# Substitutions in a minibinder against Type 1 fimbrial protein

The target was Type 1 fimbrial protein from Enterobacteriaceae.

Target sequence: MKKLALVIAMSGFFMAGASQAASNDVAATLAITGSVQSADNGCTVELDRSVMHIGDYDMASLPFQGQSSSSTANTNVARFTGENCSSSGVAIKFTGTADDQEGSAFVNTTTGSAAAQGIGISVYNGLSNSVMTPNTSSSVVLNKEFLFKVGMVKLKNTSTAPGQVQSSITVEVERL

Starting minibinder sequence: DDFYFRNFTPEQIFDALRAMVKAGKSRPDIRKQLREFVAYMKKRPEGLEIYKKIPKELLESIKRVLA

Folding the sequences together gives this model.
Amino acid sequence: MKKLALVIAMSGFFMAGASQAASNDVAATLAITGSVQSADNGCTVELDRSVMHIGDYDMASLPFQGQSSSSTANTNVARFTGENCSSSGVAIKFTGTADDQEGSAFVNTTTGSAAAQGIGISVYNGLSNSVMTPNTSSSVVLNKEFLFKVGMVKLKNTSTAPGQVQSSITVEVERL
Amino acid sequence: DDFYFRNFTPEQIFDALRAMVKAGKSRPDIRKQLREFVAYMKKRPEGLEIYKKIPKELLESIKRVLA
């Protein structure tokens, strides 16, 4: 994984994935980056898909933030490598800019008139389907694997409008 | 769905439970995860068989943390 300053891949994904015609559709492309923040632990994380194309959904089909995951969420797997990843107890955390309503979703970083309004990106524990709160929720990793889901959600107390969604989420590893 | 348990040995699951118990003493987010994971184990036939094999000392520690 490259450090923040050298990775500008977000701008490429931001523009290339946006081709929409439907008035009620919400389309998302997001980059999820692994962090070597626990590199001193000798444990690194890689994602099966470092870029996720969530797909187009009718806005009415999206859940509200704070609810358990639904069929609109897409599965991904984080894989851990290194001698210190196993039974010593490591957890995964997702960090980035949280929404300003209840903070349970990551913000849409798309700007301008193409941006969907009132839509964020939630990450879920793939086992329990529970929301992983940005920056604060951690989940224990089993046998160097963590199954998770990512999906669009309607933000509370906001007006929604169709458009494009993009987000950048960092994966961090912590020692328990 | 029993997919999750098919990929892990009981000892790997017990190690995760031990880690959650230790961290859950002071971390409400990990304590919540422990509660959810135990509930998930009990809902599945393979998970329940593993739950029955939890070492007694570990099971008592789980109960204490979740009390």
């Amino acid at each position: 994984m490259k450090k923040l300053a050298l990775v500008i891949a977000m701008s490429g994904f931001f523009m290339a994935g946006a081709s929409q015609a439907a008035s009620n559709d919400v389309a998302a492309t997001l980059a999820i980056t692994g962090s070597v923040q626990s590199a001193d632990n000798g444990c690194t994380v890689e994602l099966d898909r470092s870029v996720m194309h969530i797909g187009d959904y009718d806005m009415a089909s999206l859940p509200f933030q704070g609810q358990s995951s639904s069929s609109t969420a897409n599965t991904n797997v984080a894989r851990f490598t290194g001698e210190n990843c196993s039974s010593s107890g490591v957890a995964i955390k997702f960090t980035g800019t949280a929404d300003d309503q209840e903070g349970s979703a990551f913000v849409n970083t798309t700007t301008g008139s193409a941006a969907a309004q009132g839509i964020g990106i939630s990450v879920y524990n793939g086992l329990s389907n529970s929301v992983m709160t940005p920056n604060t929720s951690s989940s224990v990793v089993l046998n160097k694997e963590f199954l998770f889901k990512v999906g669009m959600v309607k933000l509370k107390n906001t007006s929604t409008a169709p458009g494009q969604v993009q987000s950048s989420i960092t994966v961090e590893v912590e020692r328990l | 769905d029993d997919f999750y348990f098919r990929n892990f040995t009981p000892e790997q699951i017990f190690d995760a439970l031990r880690a959650m118990v230790k961290a859950g003493k002071s971390r409400p987010d990990i304590r919540k995860q422990l509660r959810e994971f135990v509930a998930y184990m009990k809902k599945r036939p393979e998970g329940l068989e593993i739950y029955k094999k939890i070492p007694k000392e570990l099971l008592e520690s789980i109960k204490r943390v979740l009390a």

All structures and binding effects described here were predicted by computation, and none was measured.

(1) The first round tested E36L, in binder helix 3, which ranked worse than the starting design. The glutamate had hydrogen-bonded to target S128 and S130 and rested against S128, whereas the leucine variant could not be placed reliably. A leucine side chain cannot accept hydrogen bonds, which probably made it a poor partner for these loop serines. The starting design remained the incumbent.

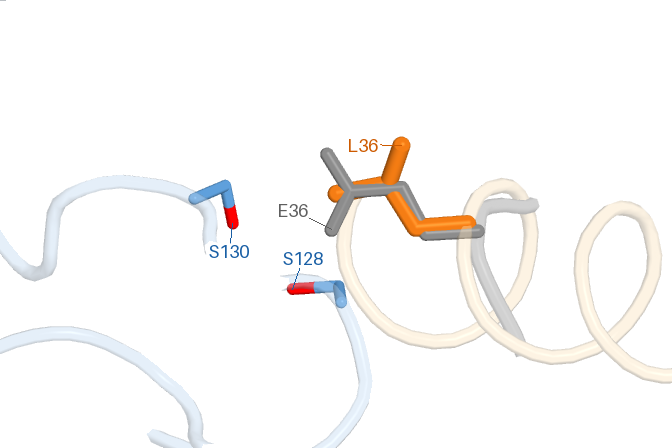
E36L beside target S128 and S130, with the old side chain in gray, the new one in orange and target residues in blue. Here and below, any dashes link polar atoms that lie close in one sampled model; the description keeps to bonds found in a majority of the models.

(2) Y40I, one turn further along helix 3, also ranked worse. The tyrosine had lain against target L127, and with isoleucine the binding geometry was uncertain. Hydrophobicity alone was apparently insufficient here, perhaps because a short, β-branched side chain reached the target loop less easily.

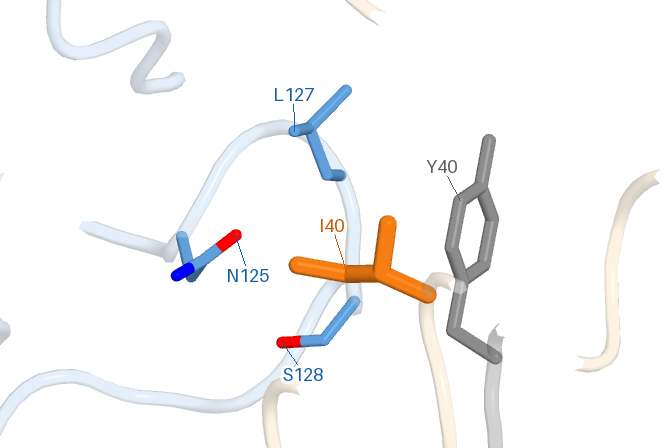
Y40I with target N125, L127 and S128.

(3) Near the start of the same helix, D29Y ranked worse than the incumbent. The aspartate had formed a hydrogen bond with the backbone of target S138, and no dependable complex emerged for its replacement. A bulky ring may have been unable to reproduce that close polar contact.

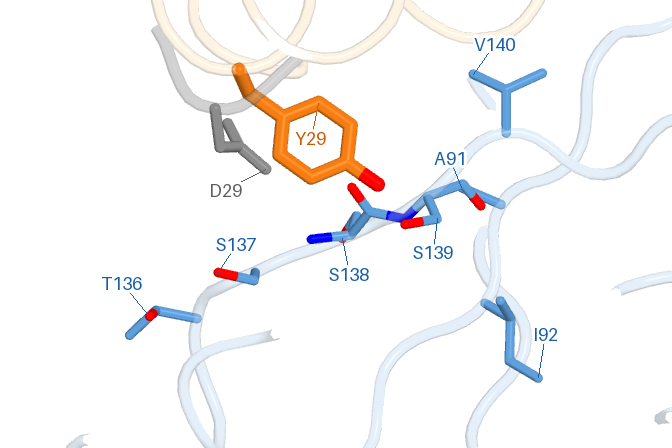
D29Y laid onto the earlier design's pose, near target T136 to V140.

(4) The substitution F8I produced a worse-ranking design. From the loop after binder helix 1, the phenylalanine had touched target L142 and N143. The variant's placement was unresolved, but a plausible reading was that isoleucine covered this patch less well than a flat ring.

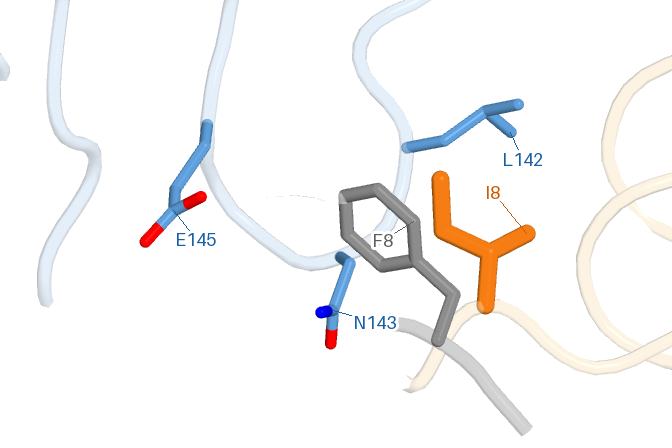
F8I with target L142, N143 and E145.

(5) Q33T, in helix 3, ranked far worse. The glutamine had fitted against target S139 and V140 while hydrogen-bonding to the V140 backbone. Threonine gave no trustworthy arrangement of the two chains. Although polar, it was probably too short to make the same bond.

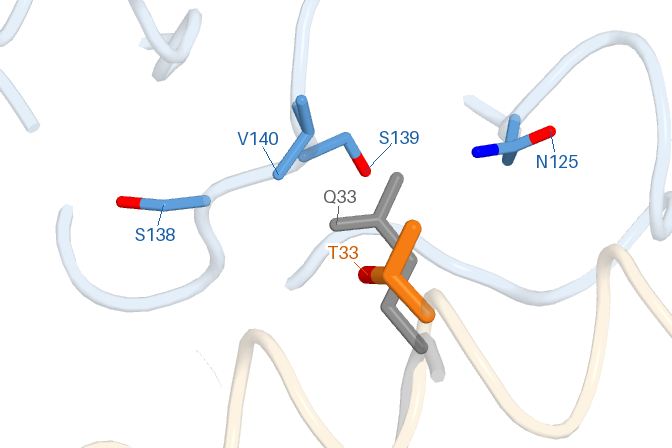
Q33T with target N125, S138, S139 and V140.

(6) F3Y, in helix 1, ranked better and became the incumbent. The phenylalanine had made no consistent contact with the target, whereas tyrosine hydrogen-bonded to target E145 and leaned on L147, both in a strand. The added hydroxyl presumably anchored the ring by giving it a polar partner beside a hydrophobic surface.

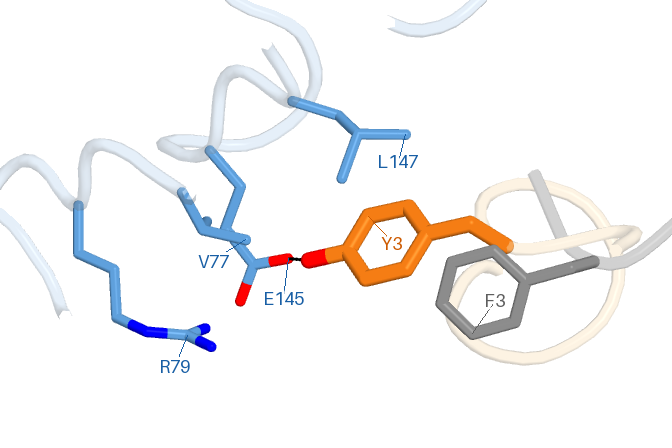
F3Y with target V77, R79, E145 and L147.

(7) With Y3 carried forward, F37M ranked far worse. This helix 3 phenylalanine had contacted both target L127 and L142, and the methionine variant had no well-defined position on the target. A flexible chain, though still hydrophobic, seemed a poor replacement for a rigid ring spanning the two leucines.

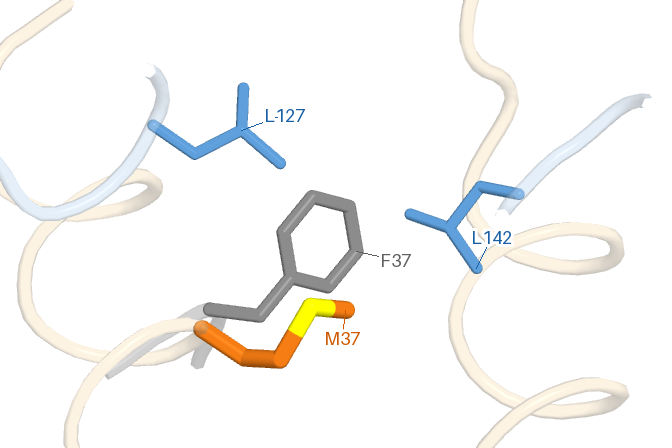
F37M with target L127 and L142.

(8) Q33F likewise ranked far worse. Glutamine's contacts with target S139 and V140 gave way to an uncertain interface. Phenylalanine offered bulk but no side-chain hydrogen bond to the V140 backbone. Together with the threonine result, this suggested that the position needed both reach and a polar tip.

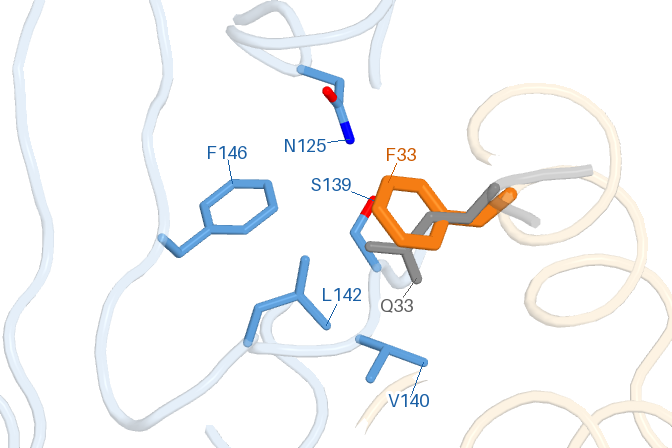
Q33F with target N125, S139, V140, L142 and F146.

(9) Y3W ranked better and was carried forward. Tryptophan lay against target E145 and L147 without tyrosine's hydrogen bond to E145. Elsewhere, binder F8 lost contact with target L142, and binder I30 with target S138. The broader ring may have compensated in this background, but the contacts did not clearly explain the gain.

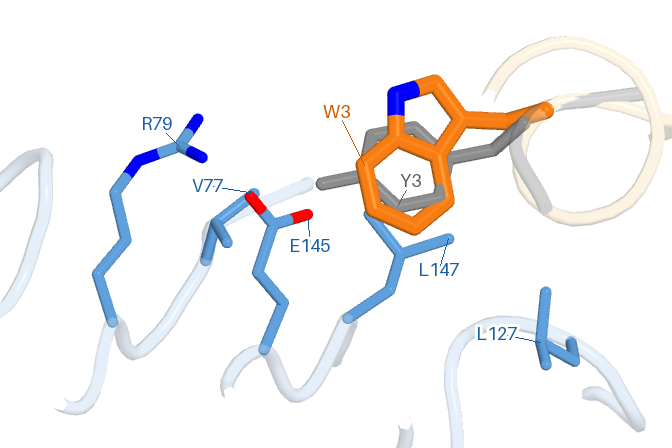
Y3W with target V77, R79, L127, E145 and L147.

(10) In helix 2, M20W ranked far worse than the new incumbent. The methionine had nestled against target V140 and L142, while the tryptophan variant could not be positioned with confidence. The large, rigid indole probably crowded a site that a slender side chain could fit.

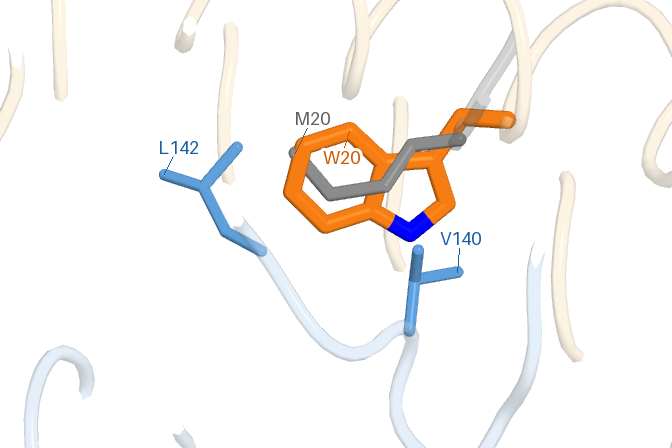
M20W with target V140 and L142.

(11) E36H left the design ranking far worse. The glutamate had still been hydrogen-bonded to target S128 and S130, and histidine yielded no reliable binding mode. Since both leucine and a polar ring had fared poorly, the serine pair appeared to favor a carboxylate on a flexible arm.

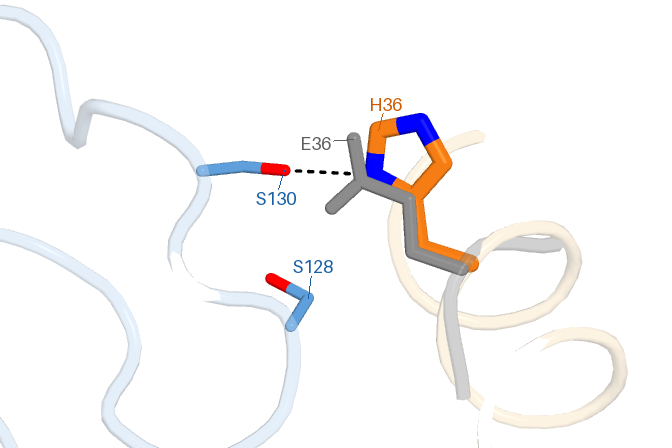
E36H with target S128 and S130.

(12) The Y40E variant ranked better and replaced the incumbent. Glutamate kept the contact with target L127 and added one with S128. Other binder residues also gained contacts: F5 met target L127, F8 recovered target L142, and K32 hydrogen-bonded to target S130. Unlike isoleucine, glutamate could plausibly lay an unbranched stem along the leucine while presenting a polar end near the serine, although the benefit may have been spread across the interface.

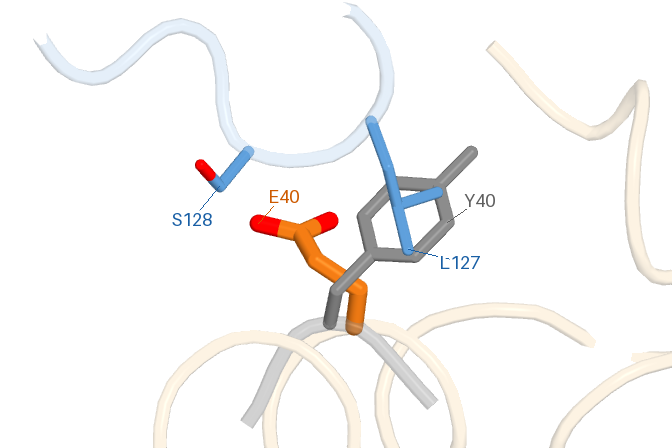
Y40E with target L127 and S128.

(13) W3Y, which restored tyrosine with E40 now present, ranked better and was retained. Tyrosine kept tryptophan's contacts with target E145 and L147, also touched V77, and hydrogen-bonded to R79 and E145. This reversed the order seen in round 9. Because the two comparisons differed only at binder position 40, the preferred ring seemed to depend on that residue, perhaps through a small shift in how the binder sat.

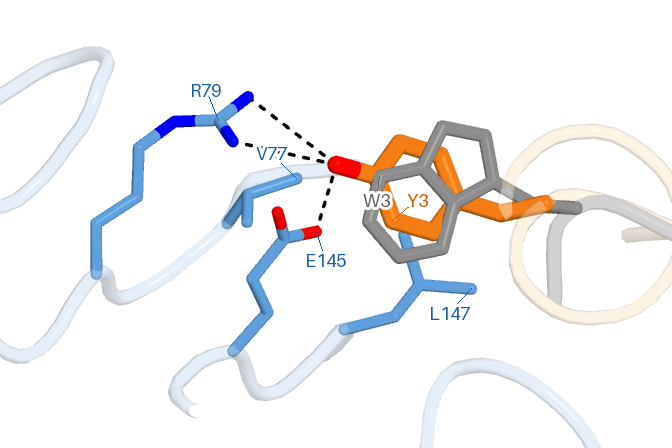
W3Y with target V77, R79, E145 and L147.

(14) At the binder's N-terminus, D1W ranked far worse. The aspartate had rested on target L147, and the variant lacked a credible docked structure. Added bulk or lost charge could have been responsible, but the contacts did not settle the cause.

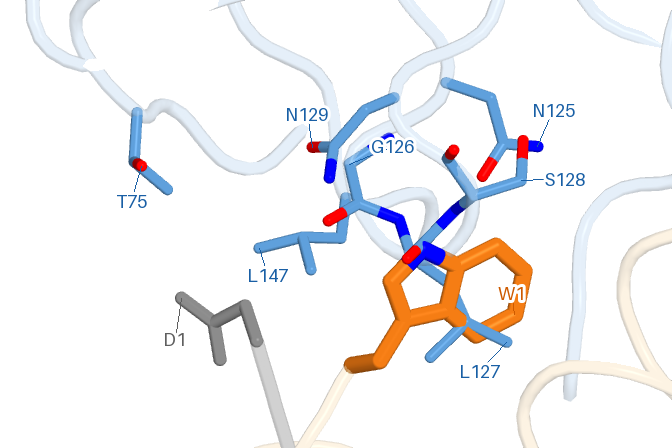
D1W laid onto the earlier design's pose, near target T75, N125 to N129, and L147.

(15) F37V ranked worse, leaving the incumbent unchanged. Valine preserved phenylalanine's contact with target L127 but not that with L142. Binder F8 also lost its packing against target L142, as did binder R44 against target L127. The smaller side chain was probably unable to bridge the leucines, loosening the surrounding interface.

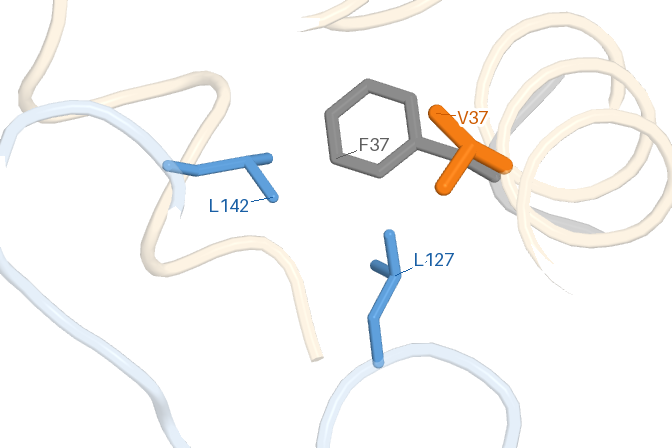
F37V with target L127 and L142.

The best design overall was the incumbent from round 13. It differed from the start by F3Y/Y40E, ranked far better than the start, and had a confidently predicted interface.

Final sequence: DDYYFRNFTPEQIFDALRAMVKAGKSRPDIRKQLREFVAEMKKRPEGLEIYKKIPKELLESIKRVLA

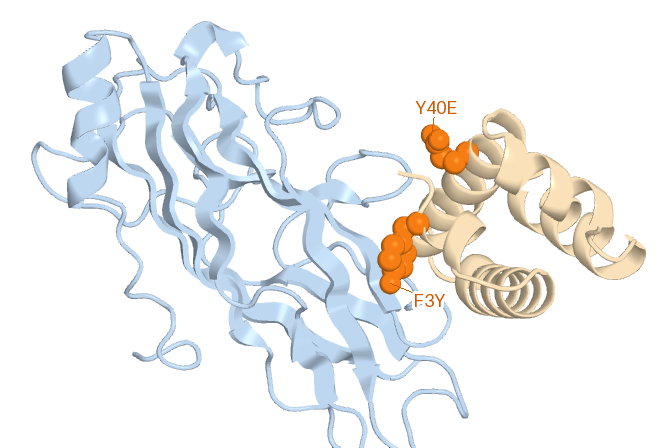
The whole final complex, with the target in pale blue, the binder in pale orange and the F3Y/Y40E side chains as orange spheres.

Overall, the predictions favored a binder that covered the hydrophobic target residues L127, V140, L142 and L147 with well-fitted side chains. Phenylalanine was preferred at binder position 37, bridging target L127 and L142, and at position 8, beside target L142 and N143. Methionine suited binder position 20 better than tryptophan. Binder Y4 also contacted this surface, although it was never varied.

Around that surface, the predictions favored specific polar partners: binder D29 and Q33 for the target backbone at S138 and V140, and binder E36 for target S128 and S130. The best combination added glutamate at position 40, against target L127 and S128, and tyrosine at position 3, bonded to target R79 and E145. The changes to avoid, as judged by predicted binding, were replacing the hydrogen-bonding side chains at binder positions 29, 33 and 36, removing the rings at 8 and 37, placing isoleucine at 40, and introducing tryptophan at 1 or 20.